Side-chain requirements of a minibinder against an Escherichia coli lytic transglycosylase domain-containing protein

The target is a lytic transglycosylase domain-containing protein from Escherichia coli, represented by this sequence: MKKIILSIILISNYCYASDCFEITGKAYNIDPLILKAIAWNESKCKSGIKSKTNKNRTYDIGIMQINSSHLDLLSKFNISEDDLLNDACINIVSYTNLTLPTTTDAEFLDAVLSS

The starting design is a minibinder of 76 residues: VKTYTPDVLEDNERGIIELSAEGTPPTPPSSIKFKTKKSLLNTVKAAVPFFIEEIKEENGKKPARVSVRVRVEKID

Predicted starting complex, target first:
Amino acid sequence: MKKIILSIILISNYCYASDCFEITGKAYNIDPLILKAIAWNESKCKSGIKSKTNKNRTYDIGIMQINSSHLDLLSKFNISEDDLLNDACINIVSYTNLTLPTTTDAEFLDAVLSS
Amino acid sequence: VKTYTPDVLEDNERGIIELSAEGTPPTPPSSIKFKTKKSLLNTVKAAVPFFIEEIKEENGKKPARVSVRVRVEKID
């Protein structure tokens, strides 16, 4: 019983940003479980993590491990590297937006981030 | 000899993931960009236990059967 409880608690605690997965999933029509699964695989649902620098001099940032090559685009929406590193919600929303077709609308991204 | 990296997905390809369980209405498929088939499959593998736990919390018991559908689709 304690092992089962610990496993459930660990999953819930590590995916502490569960409200952000739900909000983002609703906004982008993506199952929040898929977003959680990505975060688990990339960072174990942990913020504040940068990967080692790749050979192409990029690195991965935060809970979804967003590649630094996207920083120029995200800066147009006033999203800094520090935001991606430390704000799980901003990281998750930014990741999800980057996986959409290139019909990304500033209104659409701003609406999700403003929530 | 034909060289090909079948594990890498193109920019216009999406992983389509659908999770369903006995006794629940199906959820819409999720369409997400993945860099590789491996990362798509690893994500599906991680999603299944999260899905099972969610159903246990909602229904008070583990689902009898879980169905996972995964494919790659090109977008125009």
């Amino acid at each position: 019983m304690k092992k089962i409880i610990l496993s459930i608690i660990l999953i819930s605690n590590y995916c502490y940003a569960s409200d952000c997965f739900e909000i983002t999933g609703k906004a982008y029509n993506i199952d929040p479980l898929i977003l959680k699964a990505i975060a688990w695989n990339e960072s174990k649902c942990k913020s504040g993590i940068k990967s080692k620098t790749n050979k192409n001099r990029t690195y991965d940032i935060g809970i979804m491990q967003i590649n630094s090559s996207h920083l120029d685009l995200l800066s147009k929406f006033n999203i800094s590297e520090d935001d991606l590193l430390n704000d799980a919600c901003i990281n998750i929303v930014s990741y999800t937006n980057l996986t959409l077709p290139t019909t990304t609308d500033a209104e659409f991204l701003d609406a999700v981030l403003s929530s | 000899v034909k060289t090909y990296t079948p594990d890498v997905l193109e920019d216009n390809e999406r992983g389509i993931i659908e999770l369903s369980a006995e006794g629940t209405p199906p959820t819409p498929p999720s369409s997400i960009k993945f860099k590789t088939k491996k990362s798509l499959l690893n994500t599906v593998k991680a999603a299944v236990p999260f899905f099972i736990e969610e159903i246990k919390e909602e229904n008070g018991k583990k689902p009898a059967r879980v169905s996972v559908r995964v494919r790659v689709e090109k977008i125009d």

The site centres on a helical stretch of the target that presents L33, I34, A37, I38 and W40, flanked by target loops bearing I30, D31 and P101. On the binder, helix 1 meets this stretch through N42, T43, A46, F50 and F51. Binder residues I17, I32 and F34 add hydrophobic packing, while R14 and K33 reach target T99.

All structures and binding outcomes described here are computed predictions rather than measurements. Each trial is compared with the parent, the best design up to that point. Target residues are marked as such, and all others belong to the binder.

Computationally, the binder carrying P28→I/S39→Q binds more favorably than the starting design. Loop position 28 makes no lasting contact with the target as either residue. In helix 1, S39 is likewise unengaged, but the longer glutamine reaches target E42 and forms a hydrogen bond. This bond is a plausible source of the gain, although an effect of removing the loop proline cannot be excluded. Both substitutions are carried forward.

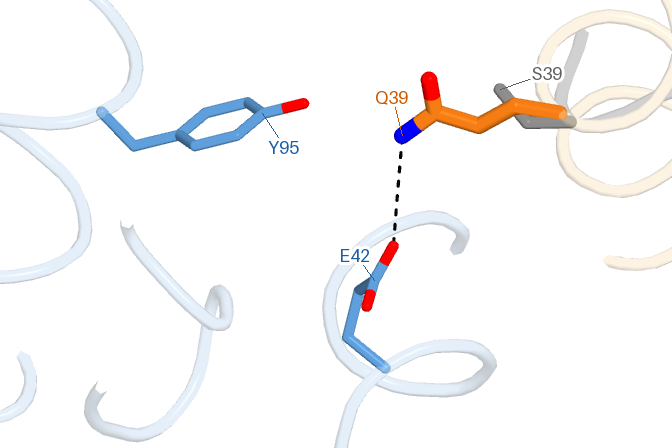
S39→Q near target E42 and Y95, with the old side chain in gray, the new one in orange and target residues in blue. Each close-up shows one of several predicted models, with close polar atoms joined by dashes; a bond that most other predictions lack is treated as absent in the text.

In the R14→L/K33→I variant, the predicted hold on the target is essentially unchanged. Leucine in strand 1 still rests against target P101 but cannot make arginine's hydrogen bond to the backbone of target T99. Loop residue I33 keeps lysine's packing on that threonine and adds a bond between the two backbones. Elsewhere, Q39 gains a hydrogen bond to target Y95 and I32 leaves target I34. Gains and losses may cancel, and the parent is retained.

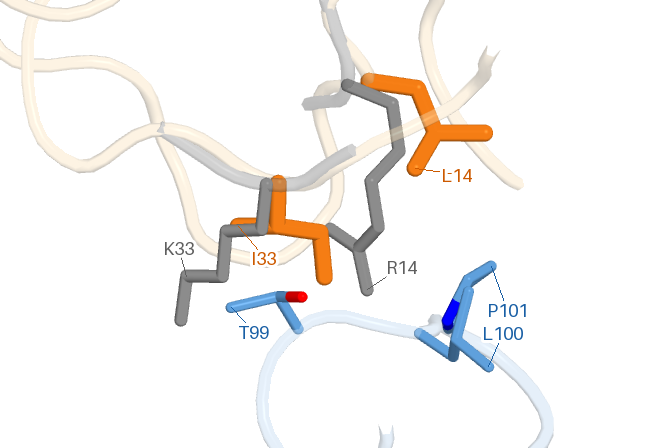
R14→L/K33→I beside target T99, L100 and P101.

When F50→M is introduced into the parent, modelled binding improves. Phenylalanine at this helix 1 position lies against target K36, A37 and W40. Methionine keeps those partners and also reaches target Y14 and L33, although E54 loses its contact with the latter. A flexible hydrophobic chain probably follows this surface more closely than a rigid ring can. The variant becomes the parent.

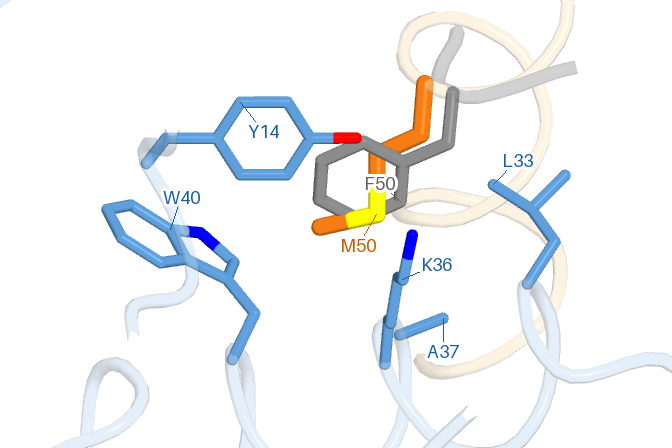
F50→M among target Y14, L33, K36, A37 and W40.

The binder carrying R14→S/I17→F is computed to bind less favorably than the parent. Both positions lie in strand 1. Serine loses the hydrogen bond to target T99 and only grazes target P101, while phenylalanine meets target I34 as isoleucine does. However, I32 parts from target I30, I34 and I38, perhaps displaced by the ring. New hydrogen bonds from the K33 backbone to target T99 and from Q39 to target Y95 evidently do not compensate. Neither substitution can be blamed alone, and both are dropped.

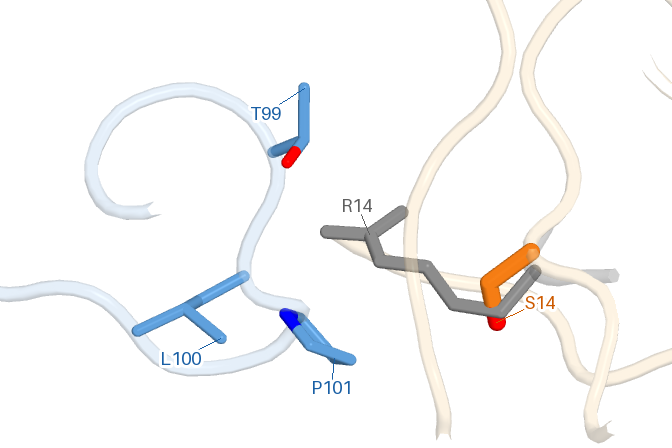
R14→S beside target T99, L100 and P101.

In the I32→L variant, the expected hold on the target is about the same. Isoleucine in strand 2 touches target I30, I34, I38 and T99, whereas leucine keeps only the first of these. The contacts do not explain why this loss is tolerated. The parent keeps I32.

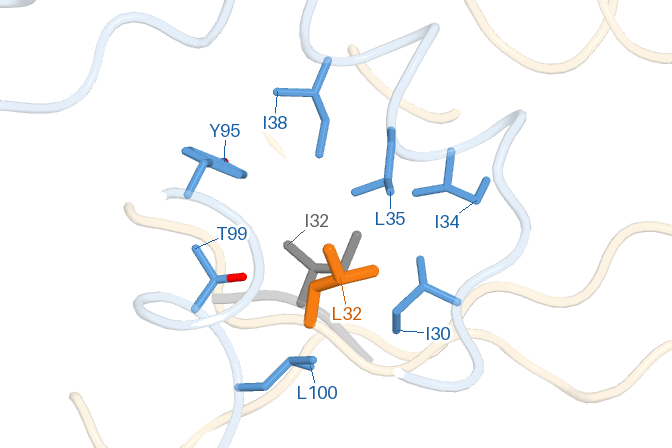
I32→L with surrounding target residues, including I30, I34, I38 and T99.

When K35→P is introduced, predicted binding holds steady. The loop lysine forms a salt bridge with target D60 that proline cannot replace, while S30 gains contact with target I34. The bridge may be worth little, as is common for ion pairs that compete with water. Proline is not adopted.

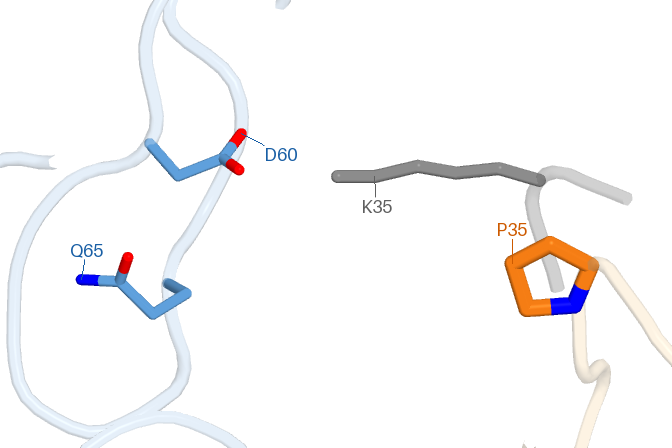
K35→P near target D60 and Q65.

Computationally, the binder carrying A46→V binds far less favorably than the parent. Alanine in helix 1 sits directly against target A37, a pairing of small side chains that lets helices approach closely. The variant cannot be placed reliably on the target, so its contacts are unknown. A likely explanation is that the branched valine does not fit, and A46 stays.

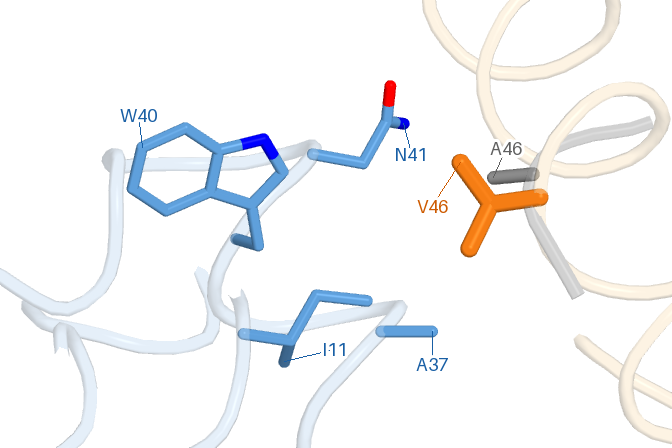
A46→V with target I11, A37, W40 and N41.

In the T27→R/E73→R variant, the modelled hold on the target is stronger. T27 has no stable partner, whereas arginine extends from this loop to form a salt bridge with target D31. Position 73, in strand 3, is unengaged before and after. The binder also shifts, bringing L19 and S30 onto target I34 and taking E54 away from the like charge of target E22. The bridge, the shift and the more positive net charge could each contribute. Both substitutions enter the parent.

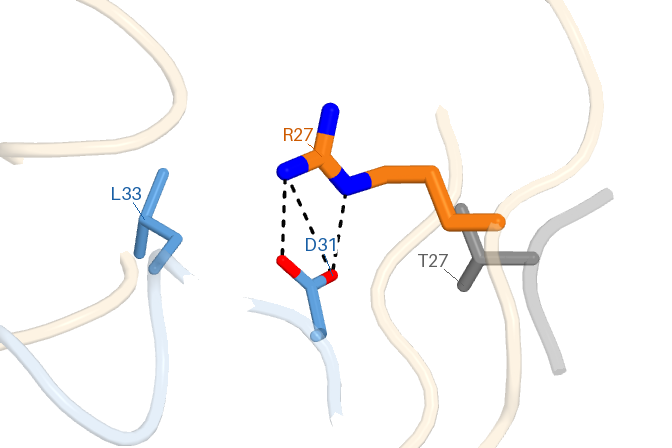
T27→R beside target D31 and L33.

When I52→K is introduced, computed binding stays level. Although the binder shifts on the target, neither residue at this helix 1 position makes a persistent contact, which may explain why a charge is tolerated. The parent is unchanged.

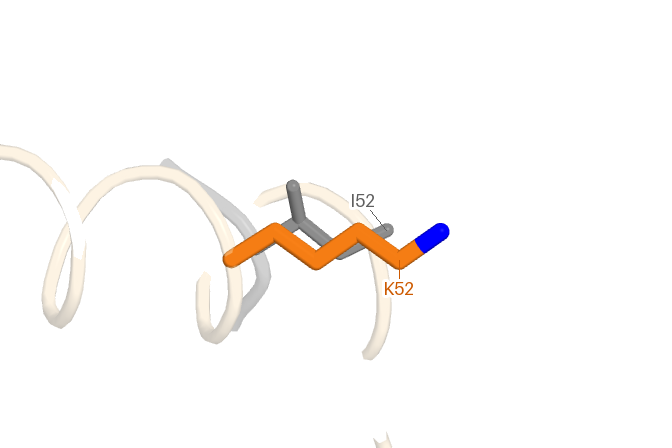
I52→K, with no target residue close enough to be drawn.

The binder carrying Y4→Q/T43→V/P49→K is predicted to bind more favorably than the parent. In helix 1, T43 contacts target I38, while valine, with a methyl in place of the hydroxyl, also covers target A37 and N41. K49 only brushes target Y14, though replacing a proline may regularize the helix, and loop position 4 remains unengaged. As the binder settles differently, L19 meets target L33 and I28 meets target I30, while N42 loses its backbone hydrogen bond to target N41. Better hydrophobic packing is a reasonable explanation, but the substitutions are not tested separately. All three are carried forward.

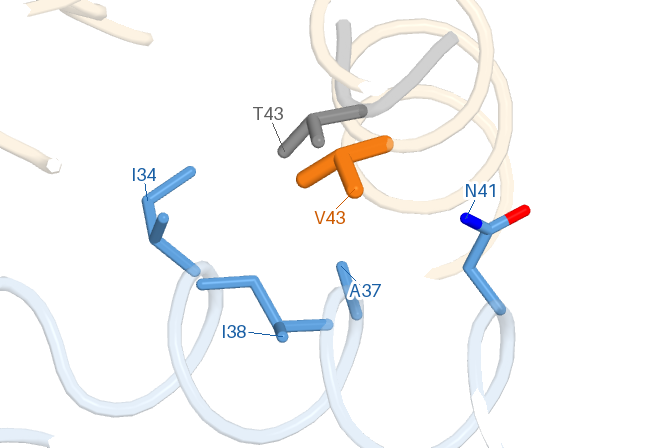
T43→V among target I34, A37, I38 and N41.

In the V43→F/M50→N variant, the predicted hold is far weaker, and no trustworthy arrangement of the complex emerges. In the parent, these helix 1 residues cover much of the target's central helix, including its A37. Phenylalanine may be too large for position 43, and asparagine too short and polar for the patch around target Y14 and W40. Either could be responsible, and both are discarded.

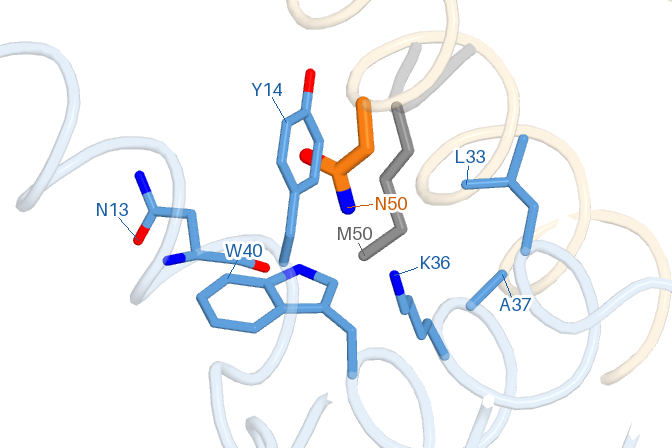
M50→N laid onto the parent's pose, near target Y14, L33, K36, A37 and W40.

When I52→K/R65→E is introduced, modelled binding holds steady. Neither helix position 52 nor loop position 65 engages the target before or after, consistent with both lying outside the interface. The pair is not kept.

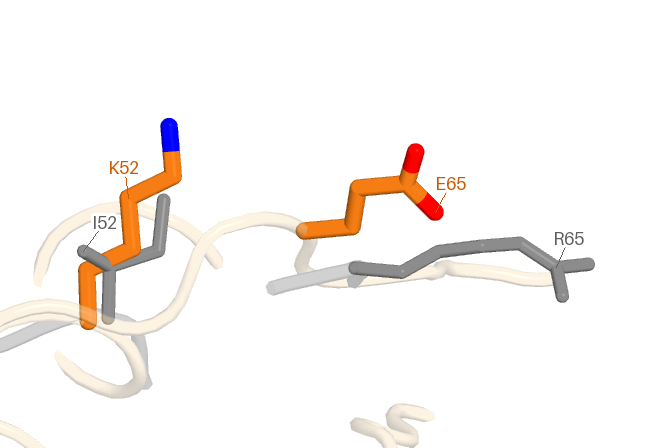
I52→K/R65→E, with no target residue near enough to show.

Computationally, the binder carrying L9→P/R14→E/K33→E binds much less favorably than the parent. R14 donates hydrogen bonds to the backbone of target T99 and L100, which a charged glutamate cannot do. E33 likewise loses lysine's packing and backbone bond at target T99. The binder shifts, lifting L19 off target L33 and I34, and I32 off target I30. Acidic residues may be poorly suited to this edge, although proline at loop position 9, where neither residue contacts the target, could also disturb the fold. The variant is rejected.

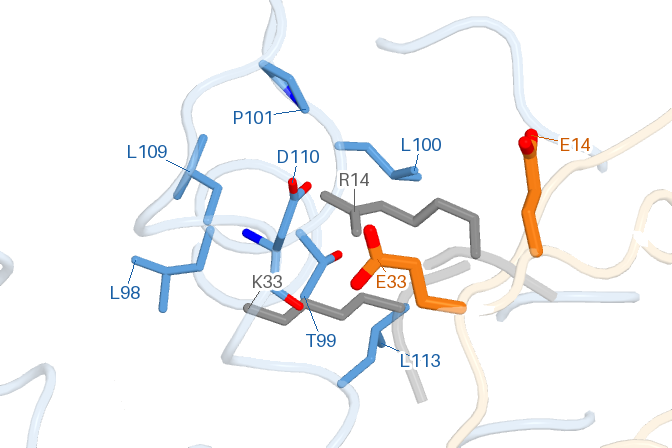
R14→E/K33→E near target residues including T99, L100, P101 and D110.

In the A47→L variant, the expected hold on the target is weaker. Alanine in helix 1 only skims target L33, I34 and A37, and leucine packs against them fully. Yet although S30 gains target I30, L19 loses target L33 and I34, and I28 loses target N29. The larger residue seems to act as a wedge, making its own contacts at the expense of others. A47 is retained.

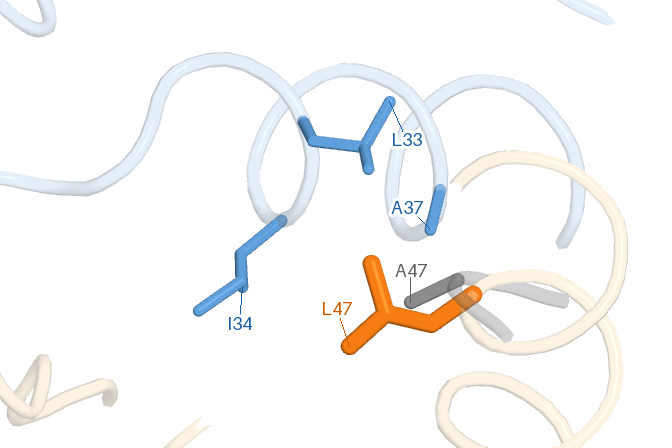
A47→L against target L33, I34 and A37.

When E53→D is introduced, predicted binding is about the same. Glutamate in helix 1 lightly touches target Y14, and the shorter aspartate does not. K33 also loses its backbone hydrogen bond to target T99, suggesting that neither contact is decisive. The parent stands.

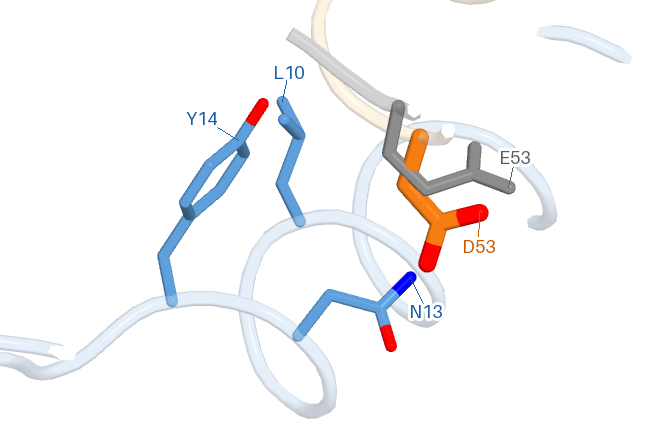
E53→D near target L10, N13 and Y14.

The binder carrying R27→A/K49→L is computed to bind less favorably than the parent. Alanine removes the salt bridge to target D31, while position 49 trades a glancing contact with target Y14 for one with target I8. L19 leaves target I34 and I28 leaves target I30, though E54 gains a salt bridge with target K36. Together with the earlier gain, this suggests that R27 helps anchor its loop, although it is never changed alone. Neither substitution is kept.

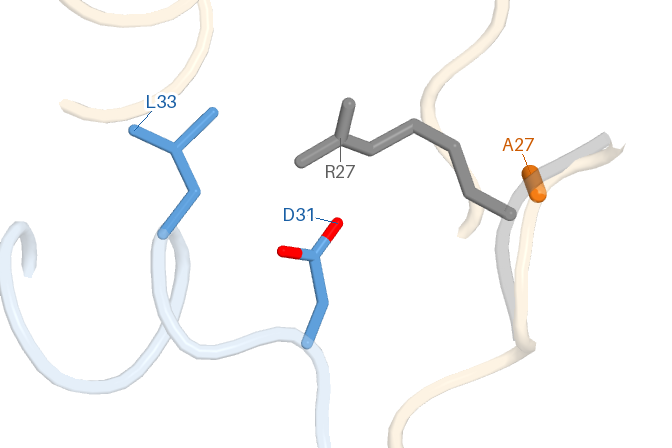
R27→A beside target D31 and L33.

In the K35→Q variant, the modelled hold is essentially unchanged. Neutral glutamine gives up the salt bridge to target D60 and finds no other partner. As with proline here, the bridge appears dispensable. The parent keeps its lysine.

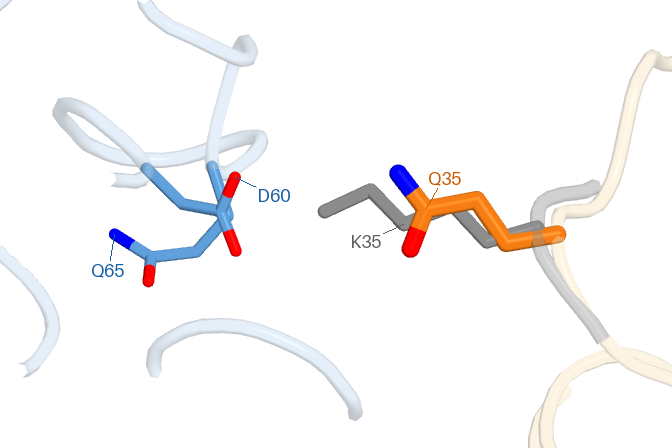
K35→Q near target D60 and Q65.

When E53→A is introduced, computed binding holds steady. Alanine removes both the charge and the faint contact with target Y14, which agrees with the aspartate result in suggesting a minor role for this position. It is not adopted.

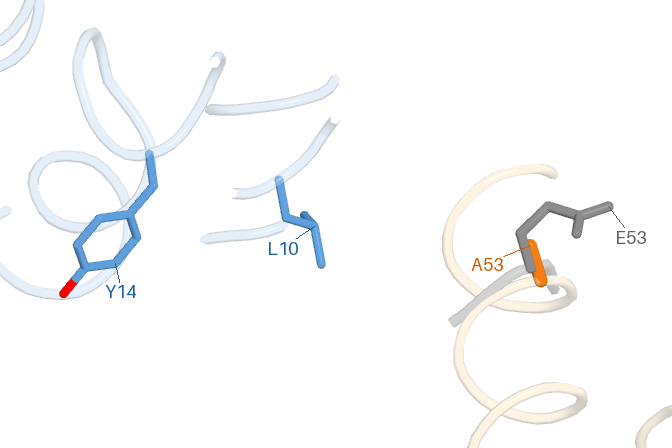
E53→A near target L10 and Y14.

The best design overall carries Y4→Q/T27→R/P28→I/S39→Q/T43→V/P49→K/F50→M/E73→R. It is predicted to bind far better than the starting design, and its interface is modelled with confidence. Its sequence is: VKTQTPDVLEDNERGIIELSAEGTPPRIPSSIKFKTKKQLLNVVKAAVKMFIEEIKEENGKKPARVSVRVRVRKID

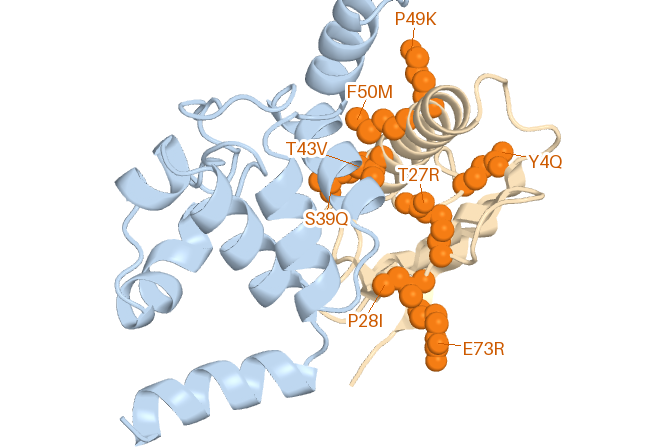
The final complex, with the target in pale blue, the binder in pale orange and side chains that differ from the start as orange spheres.

The predictions favor a binder that covers the target's central helix with hydrophobic side chains of closely matched size. In helix 1, this means valine at 43, alanine at 46 and 47 opposite target A37, and a flexible methionine at 50 reaching target Y14 and W40. I17, L19, I28, I32, F34 and F51 extend the packing over target I30, L33, I34 and I38, although most are not tested individually.

At the rim, the favored designs have long polar residues: R27 for target D31, Q39 for target E42, and R14 for the backbone of target T99 and L100. The evidence for each comes from combined substitutions, and the hydrophobic pair L14 and I33 is also tolerated. Positions 35, 52, 53 and 65 accept the changes tried. The predictions argue against added bulk at 46 or 47 and, with less certainty about the individual cause, against an aromatic ring at 17 or 43, a short polar residue at 50, and acidic residues at 14 and 33.